# Designing a minibinder for a bacterial DNA-binding domain

The target is a bacterial methylated-DNA-[protein]-cysteine S-methyltransferase DNA binding domain-containing protein.

Target sequence: MASDRKRTESVPPAKSARETYYDRVYDFVRTIPAGSVVTYGQVALELGAPAASRAVGYALHHLPAESDVPWWRVINAGGRISLKGRGQQADIQRQILEREGVPFNEDGRTELARYRWIPEEQ

Starting binder sequence: SREERRARRRLLRRARRIVRRARRRYPGLRVDEIEFVEVDGEQVLFVFLKDRESDSEYLLFADESGESAGVAPYDGVDEDILSFITEVVEDD

Computed backbone of the complex, before any changes:
Amino acid sequence: MASDRKRTESVPPAKSARETYYDRVYDFVRTIPAGSVVTYGQVALELGAPAASRAVGYALHHLPAESDVPWWRVINAGGRISLKGRGQQADIQRQILEREGVPFNEDGRTELARYRWIPEEQ
Amino acid sequence: SREERRARRRLLRRARRIVRRARRRYPGLRVDEIEFVEVDGEQVLFVFLKDRESDSEYLLFADESGESAGVAPYDGVDEDILSFITEVVEDD
């Protein structure tokens, strides 16, 4: 009966532009292969807002704990794990990256020239 | 484009009003950085705030969709500051 559909039809809440941006960050980060990293600025550039690297960091900071988005594959431009918003999780991020084959030295830095991923569609 | 710049100016004016009001109660609040993104032709503003007294950090965000402005904790949150900024945003 068409009226049953009318009575139970729910219009999904419209996503805000901010929420849509976050989803685009997450979609790109999911494409980063294990054993590789990108920088926050690289994500920002890929999404068409190269000056908005802190917004990328914030989007990743707000992932729910159960998310499978590989947020740990995003690091800062110095090849270091960012402590902002991720404080005690920095050791966990390093452990995951090292298990994936991305090494860090005693200064907490990886060789971006070697481990930074560049998407093939350049 | 000219339309993008106009949208950014409107968002900045709104953010500036909010920050000015918040700073009357918490004069240690400072704008640390401002970033814009564009999503499907719509501008989104991110204002990164830091309170120098508590070292707490907040994200003020706004887009041109109706009830799109808000504030969220970023780092080192002071709940009184967060509540006050939230109230200022809601009253704007």

All structures and binding effects here are computed predictions, not measurements.

## Design 1

Say we engineer Phe36Trp + Ala72Gly + Asp75Ser into the binder: gain, loss, or no real change in binding?

A predicted gain, and this design becomes the template, the best so far, on which we build. The mutated residues only graze the target: position 36 at Ala49 and Ala52, position 72 at Tyr58, and position 75 at Gly85 and now Lys84. Elsewhere, binder Asp63 and Ser65 gain hydrogen bonds to the backbone of target Arg18 and Ala17, while binder Glu33 loses its packing with target Arg54. The benefit may be indirect, and no single mutation can claim it.

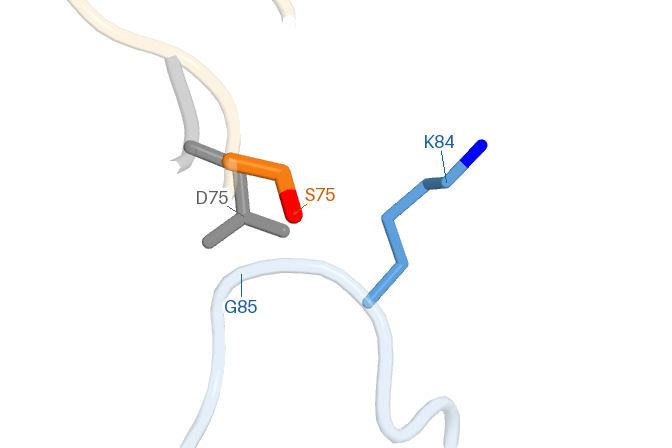
Asp75Ser near target Lys84 and Gly85, with the old side chain gray, the new one orange and target residues blue. The close-ups each come from a single predicted structure, whose polar contacts are dashed; the text follows the consensus of the predictions, so the two can differ.

## Design 2

How does Val44Ile + Phe61Thr + Asp63Glu compare with the template?

It is predicted to roughly match it, so the template stays. Thr61 adds a hydrogen bond to target Arg18, and Glu63 adds a salt bridge to it. But binder positions 44 and 46 stop packing against that arginine, and Val37 and Val39 lose touch with target Ala49 and Ala17, respectively. Polar gains may be offsetting packing losses.

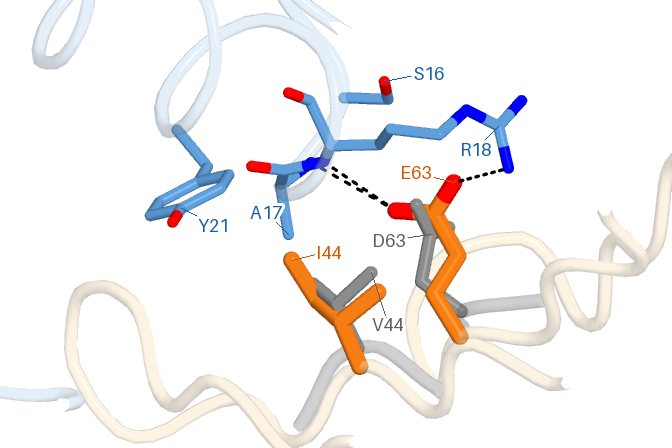
Asp63Glu and Val44Ile beside target Ser16, Ala17, Arg18 and Tyr21.

## Design 3

Would you expect Asp32Leu + Phe46Leu + Gly72Arg to help the binder engage the target?

No, it should hinder engagement severely. The complex cannot be modelled reliably, so we reason from the template. Leucine cannot make Asp32's salt bridge to target Arg54, and it offers less surface than the Phe46 ring lying against target Arg18, Tyr22 and Ala55. Arginine at 72 also adds bulk near target Tyr58.

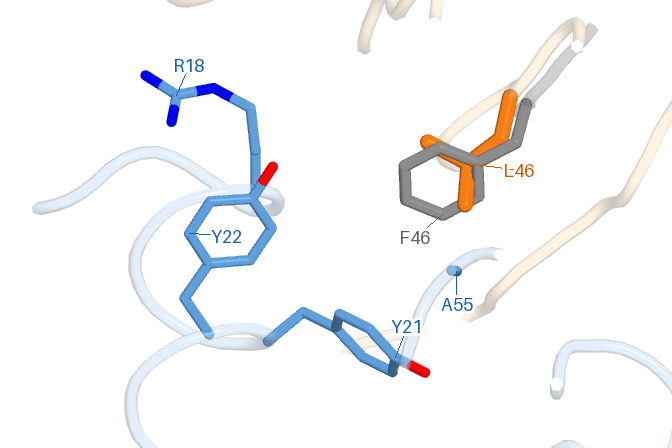
Phe46Leu among target Arg18, Tyr21, Tyr22 and Ala55.

## Design 4

What is the verdict on Asp32Glu + Leu59Ile + Phe61Ser?

Strongly detrimental, by prediction. Glu32 keeps its charge yet loses the salt bridge to target Arg54, suggesting that length matters too. Ile59 still meets target Tyr58, while Ser61 trades packing against target Arg18 for a hydrogen bond, evidently too little to rescue the combination.

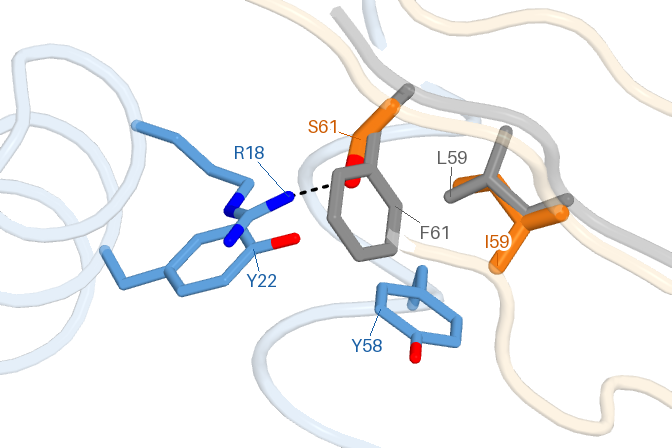
Phe61Ser and Leu59Ile near target Arg18, Tyr22 and Tyr58.

## Design 5

Is the Val44Leu + Glu57Lys + Ser65Gln variant going to bind the target worse?

Yes, it is predicted to be worse. Leu44 reaches target Tyr21, and binder Pro73 gains a backbone hydrogen bond to target Tyr58. However, reversing the charge at 57 removes salt bridges to target Arg54 and Lys84, and binder positions 63 and 65 lose their hydrogen bonds to the target backbone. These losses probably outweigh the gains.

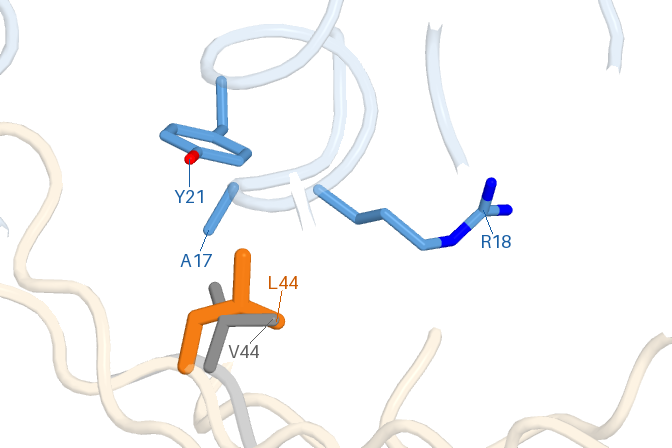
Val44Leu against target Ala17, Arg18 and Tyr21.

## Design 6

Could Glu33Val + Val39Ile + Phe61Tyr strengthen binding?

No, predicted binding falls sharply. Ile39 keeps the same target partners, Ala17, Thr20 and Tyr21, and Tyr61 still rests against target Arg18. The likelier costs are Glu33's salt bridge to target Arg54, which valine cannot form, and binder Asp63's lost hydrogen bond to the target Arg18 backbone.

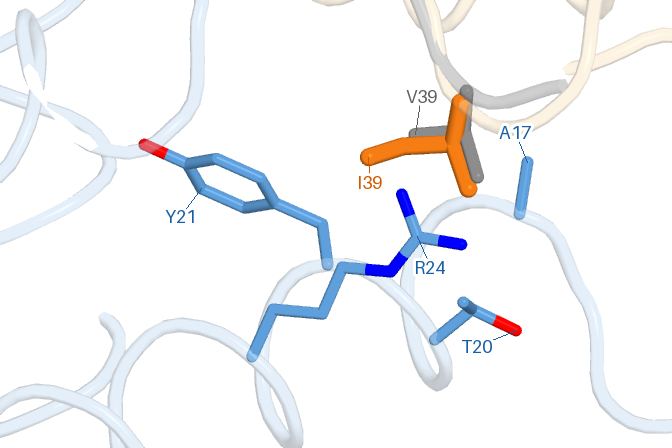
Val39Ile beside target Ala17, Thr20, Tyr21 and Arg24.

## Design 7

Suppose we introduce Val37Ala + Asp40Glu + Phe46Ile: does binding rise, fall or hold?

It is predicted to fall steeply, and no trustworthy complex emerges. Alanine shortens the side chain that met target Tyr21 and Ala49, isoleucine replaces the Phe46 ring, and glutamate lengthens the partner of target Arg24. Trimming two hydrophobic residues together may leave the interface underfilled.

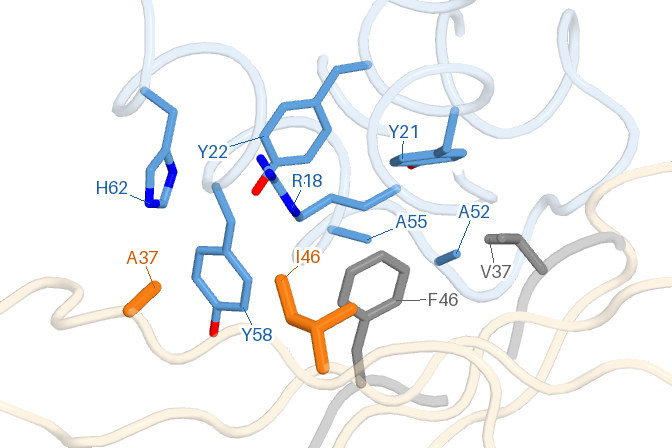
Phe46Ile and Val37Ala with target Arg18, Tyr21, Tyr22, Ala55 and Tyr58.

## Design 8

How does Glu35Tyr + Phe48Arg + Tyr74Val measure up to the template?

It probably underperforms by a wide margin, and its placement is uncertain. In the template, Glu35 hydrogen-bonds to the backbone of target Ser53, Arg54 and Ala55. A carboxylate suits the exposed backbone NH groups at the start of a helix, and tyrosine is a poor substitute. Arg48 would also bring positive charge beside target Arg54, while Val74 removes a ring from target Tyr58.

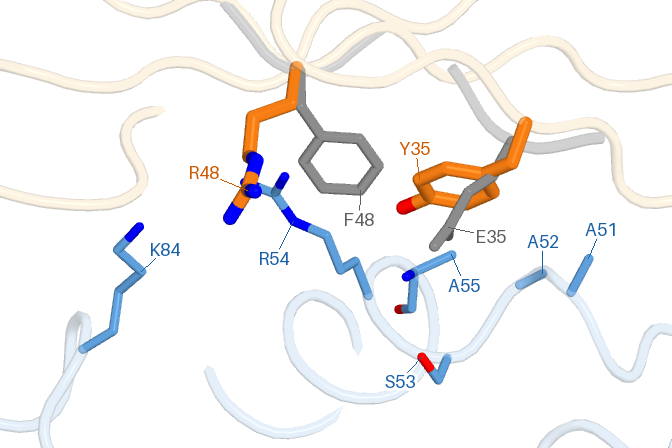
Glu35Tyr and Phe48Arg, laid onto the template's pose, near target Ser53, Arg54, Ala55 and Lys84.

## Design 9

Should Glu35Tyr + Glu57Ile + Ser65Thr help the binder engage?

No, the prediction is much worse, again without a dependable structure. Two acids around target Arg54 disappear together, one of which also paired with target Lys84. Thr65 adds a methyl group where serine bonded to the target Ala17 backbone. Glu35Tyr recurring in two poor designs makes it a suspect, though neither isolates it.

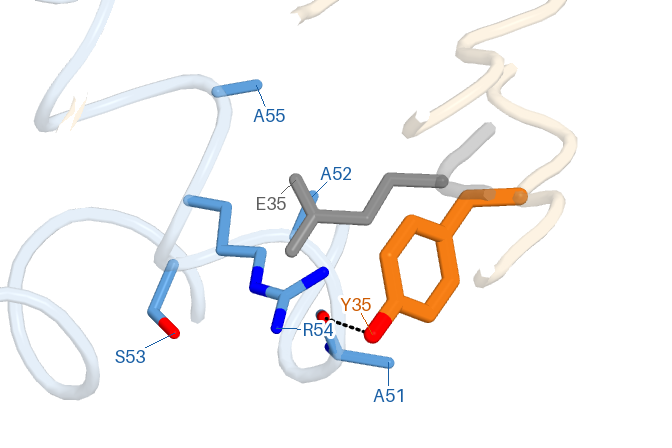
Glu35Tyr beside target Ala51, Ala52, Ser53, Arg54 and Ala55.

## Design 10

And the verdict on Val44Ile + Leu59Ala + Phe61Thr?

Beneficial, by prediction, and all three mutations enter the new template. Ile44 extends to target Tyr21, and Ala59 still touches target Tyr58. Thr61 meets that tyrosine too and hydrogen-bonds to target Arg18 through both backbone and side chain. Binder Asp63 gains packing and a salt bridge with Arg18, and Glu33 regains packing with target Arg54. Binder Val39 and Phe46 lose contact with target Ala17 and Arg18, respectively.

Design 2 shares two of these mutations and only draws level. The difference points to Ala59, to keeping Asp63, or to both. Smaller side chains may let the binder's sheet settle closer.

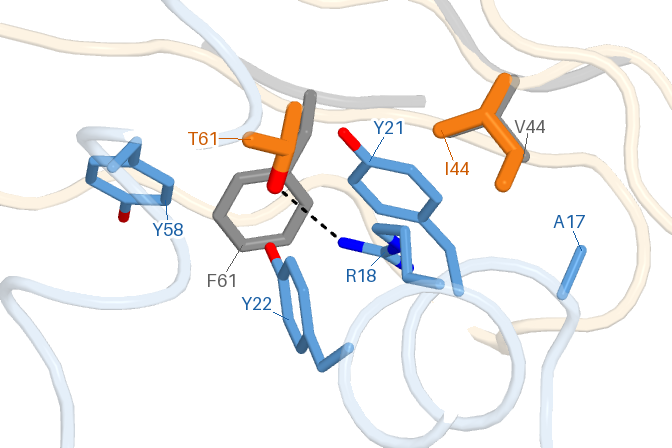
Val44Ile and Phe61Thr with target Ala17, Arg18, Tyr21, Tyr22 and Tyr58.

## Design 11

Will Glu35Ser + Val37Ser + Gly66Ala bind worse than the new template?

Yes, weaker binding is expected. Ser35 still touches target Ala52 but seems too short for the backbone hydrogen bonds to Arg54 and Ala55. Ser37 offers target Tyr21 a less hydrophobic partner, and position 66 remains peripheral. Binder Thr61 also loses its backbone bond to target Arg18. New contacts from binder Phe48 to target Tyr58 and Glu57 to target Arg54 apparently do not compensate.

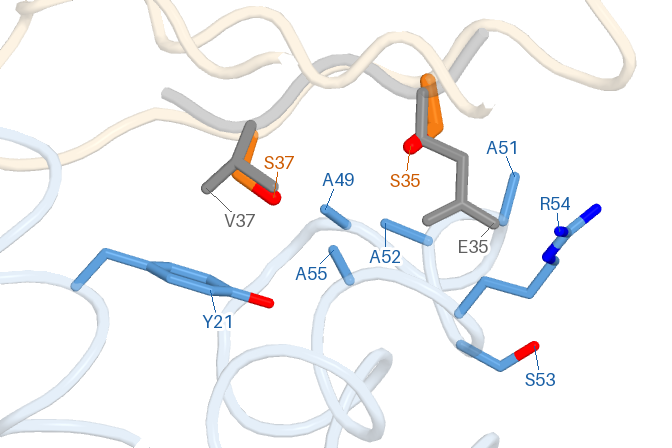
Glu35Ser and Val37Ser near target Tyr21, Ala52, Arg54 and Ala55.

## Design 12

Might Asp40Asn + Phe48Tyr + Ala59Leu boost binding?

No, it is predicted to reduce binding greatly. Tyr48 gains a hydrogen bond to the target Ala55 backbone, but Asn40 reduces the salt bridge with target Arg24 to a hydrogen bond. With leucine back at 59, three gains of design 10 vanish: Glu33's packing with target Arg54, Ile44's with target Tyr21, and Thr61's backbone bond to target Arg18. That fits a preference for a small residue at 59 without proving it.

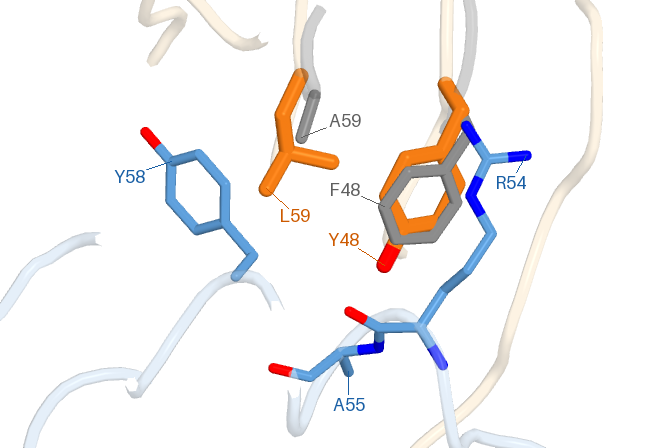
Phe48Tyr and Ala59Leu beside target Arg54, Ala55 and Tyr58.

## Design 13

Say we build in Phe48Met + Ala59Glu + Tyr74Phe: gain, loss, or no real change?

A large predicted loss, despite new contacts. Glu59 hydrogen-bonds to target Tyr22, and Phe74 reaches target His61, Lys84 and Gly85. Yet positions 48 and 74 both leave target Arg54, and binder Asp63 loses its salt bridge to target Arg18. Placing a charge against target Tyr58, where alanine sat, may also be costly.

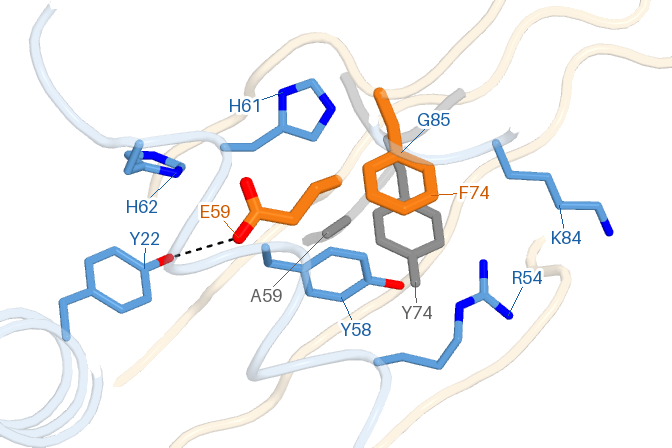
Tyr74Phe and Ala59Glu among target Tyr22, Arg54, Tyr58, His61 and Lys84.

## Design 14

How would you rate Asp32Met + Glu42Pro + Phe48Met against the template?

It probably falls far short, with no binding mode we can trust. Target Arg54 stands to lose both an acid and an aromatic neighbor. Proline, lacking a backbone NH, may also distort the binder's second strand where Glu42 met target Ala17.

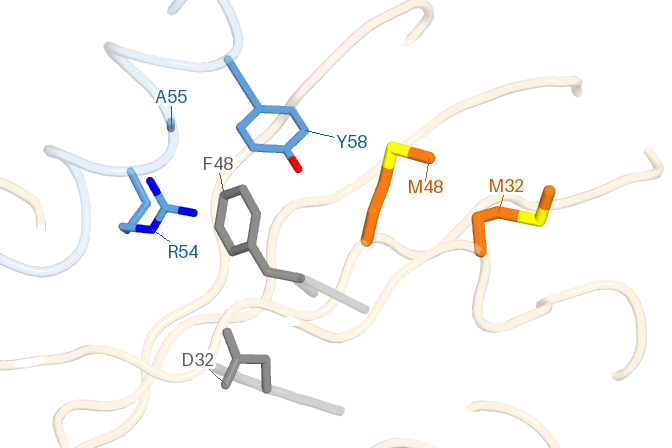
Phe48Met and Asp32Met near target Arg54, Ala55 and Tyr58.

## Design 15

Do you expect Glu35Leu + Phe48Gln + Glu57Pro to aid engagement?

No, it should hinder it badly, and the modelled binder shifts position. Leu35 touches target Arg54 and Ala55 but cannot accept their backbone hydrogen bonds. Gln48 leaves Arg54 to bond with target Tyr58, and Pro57 gives up the salt bridge to target Lys84. Binder Asp32 also parts from Arg54, and Thr61 loses both bonds to target Arg18, so the disruption appears to cross the whole interface.

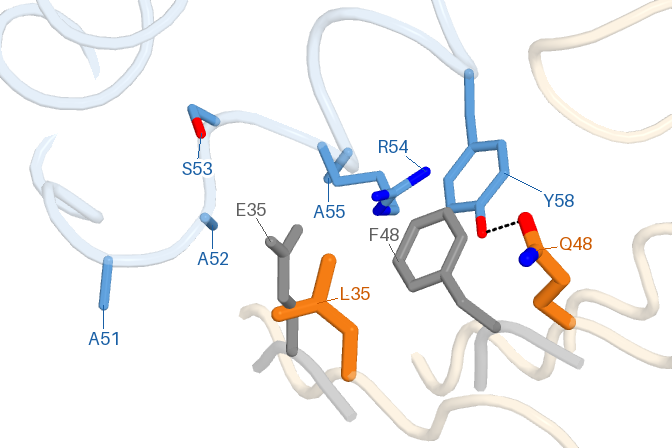
Glu35Leu and Phe48Gln with target Ala52, Arg54, Ala55 and Tyr58.

## Design 16

What is your verdict on Asp32Glu + Glu35Phe + Phe46Arg?

Highly detrimental in the prediction, which yields no convincing complex. The template's Phe46 nestles among target Tyr21, Tyr22, Ala55 and Tyr58, an unpromising place to bury a charge. Phe35 cannot cap the target helix, and Glu32 repeats a mutation that lost its salt bridge in design 4.

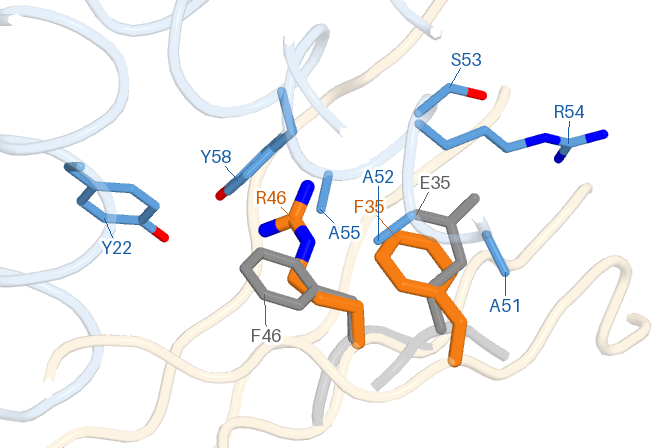
Glu35Phe and Phe46Arg, laid onto the template's pose, near target Tyr22, Arg54, Ala55 and Tyr58.

## Design 17

Is Asp32Gln + Phe48Leu + Asp63Glu going to bind worse?

Yes, far worse by prediction, and its position on the target is unresolved. Gln32 removes a charge and Leu48 a ring from beside target Arg54. Glu63 lengthens a side chain already paired with target Arg18, but it appears in the neutral design 2, so the changes around Arg54 seem likelier causes.

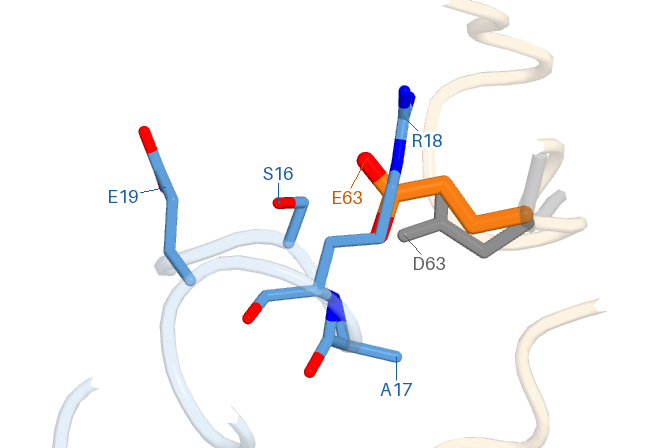
Asp63Glu, laid onto the template's pose, beside target Ser16, Ala17, Arg18 and Glu19.

## What does this target want from a binder?

The best overall is design 10, which carries Phe36Trp + Val44Ile + Leu59Ala + Phe61Thr + Ala72Gly + Asp75Ser. It is predicted to bind far better than the start, with a confidently modelled interface.

Final binder sequence: SREERRARRRLLRRARRIVRRARRRYPGLRVDEIEWVEVDGEQILFVFLKDRESDSEYALTADESGESAGVGPYSGVDEDILSFITEVVEDD

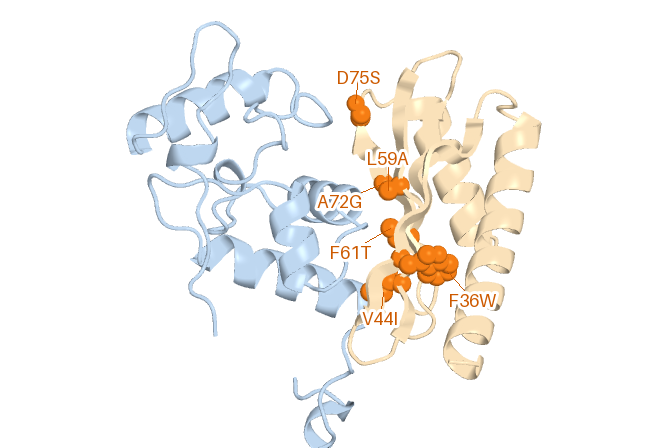
The final complex, with the target pale blue, the binder pale orange and side chains that differ from the start as orange spheres.

Because mutations come in threes, preferences at single positions are inferences. The predictions favor acids facing the target's positive charges: binder Asp32 and Glu33 at Arg54, Asp40 at Arg24, Glu57 at Lys84 and Asp63 at Arg18. They also favor binder Glu35 capping the target helix at Arg54 and Ala55.

Between these anchors, they favor hydrophobic packing. Binder Val37, Val39 and Ile44 cover target Tyr21, Phe46 sits among the target's tyrosines, and Phe48 and Tyr74 lie against target Arg54. Near target Tyr58 and Arg18, the favored combination is compact: binder Ala59 and Gly72, with Thr61 supplying hydrogen bonds.

The predictions disfavor replacing binder Asp32, Glu35, Phe46, Phe48 or Glu57, since every design that does so fares worse, even with similar side chains. They also argue against new charges at 46 or 59, prolines in the contacting strands, and extra contacts bought at the expense of those holding target Arg18 and Arg54.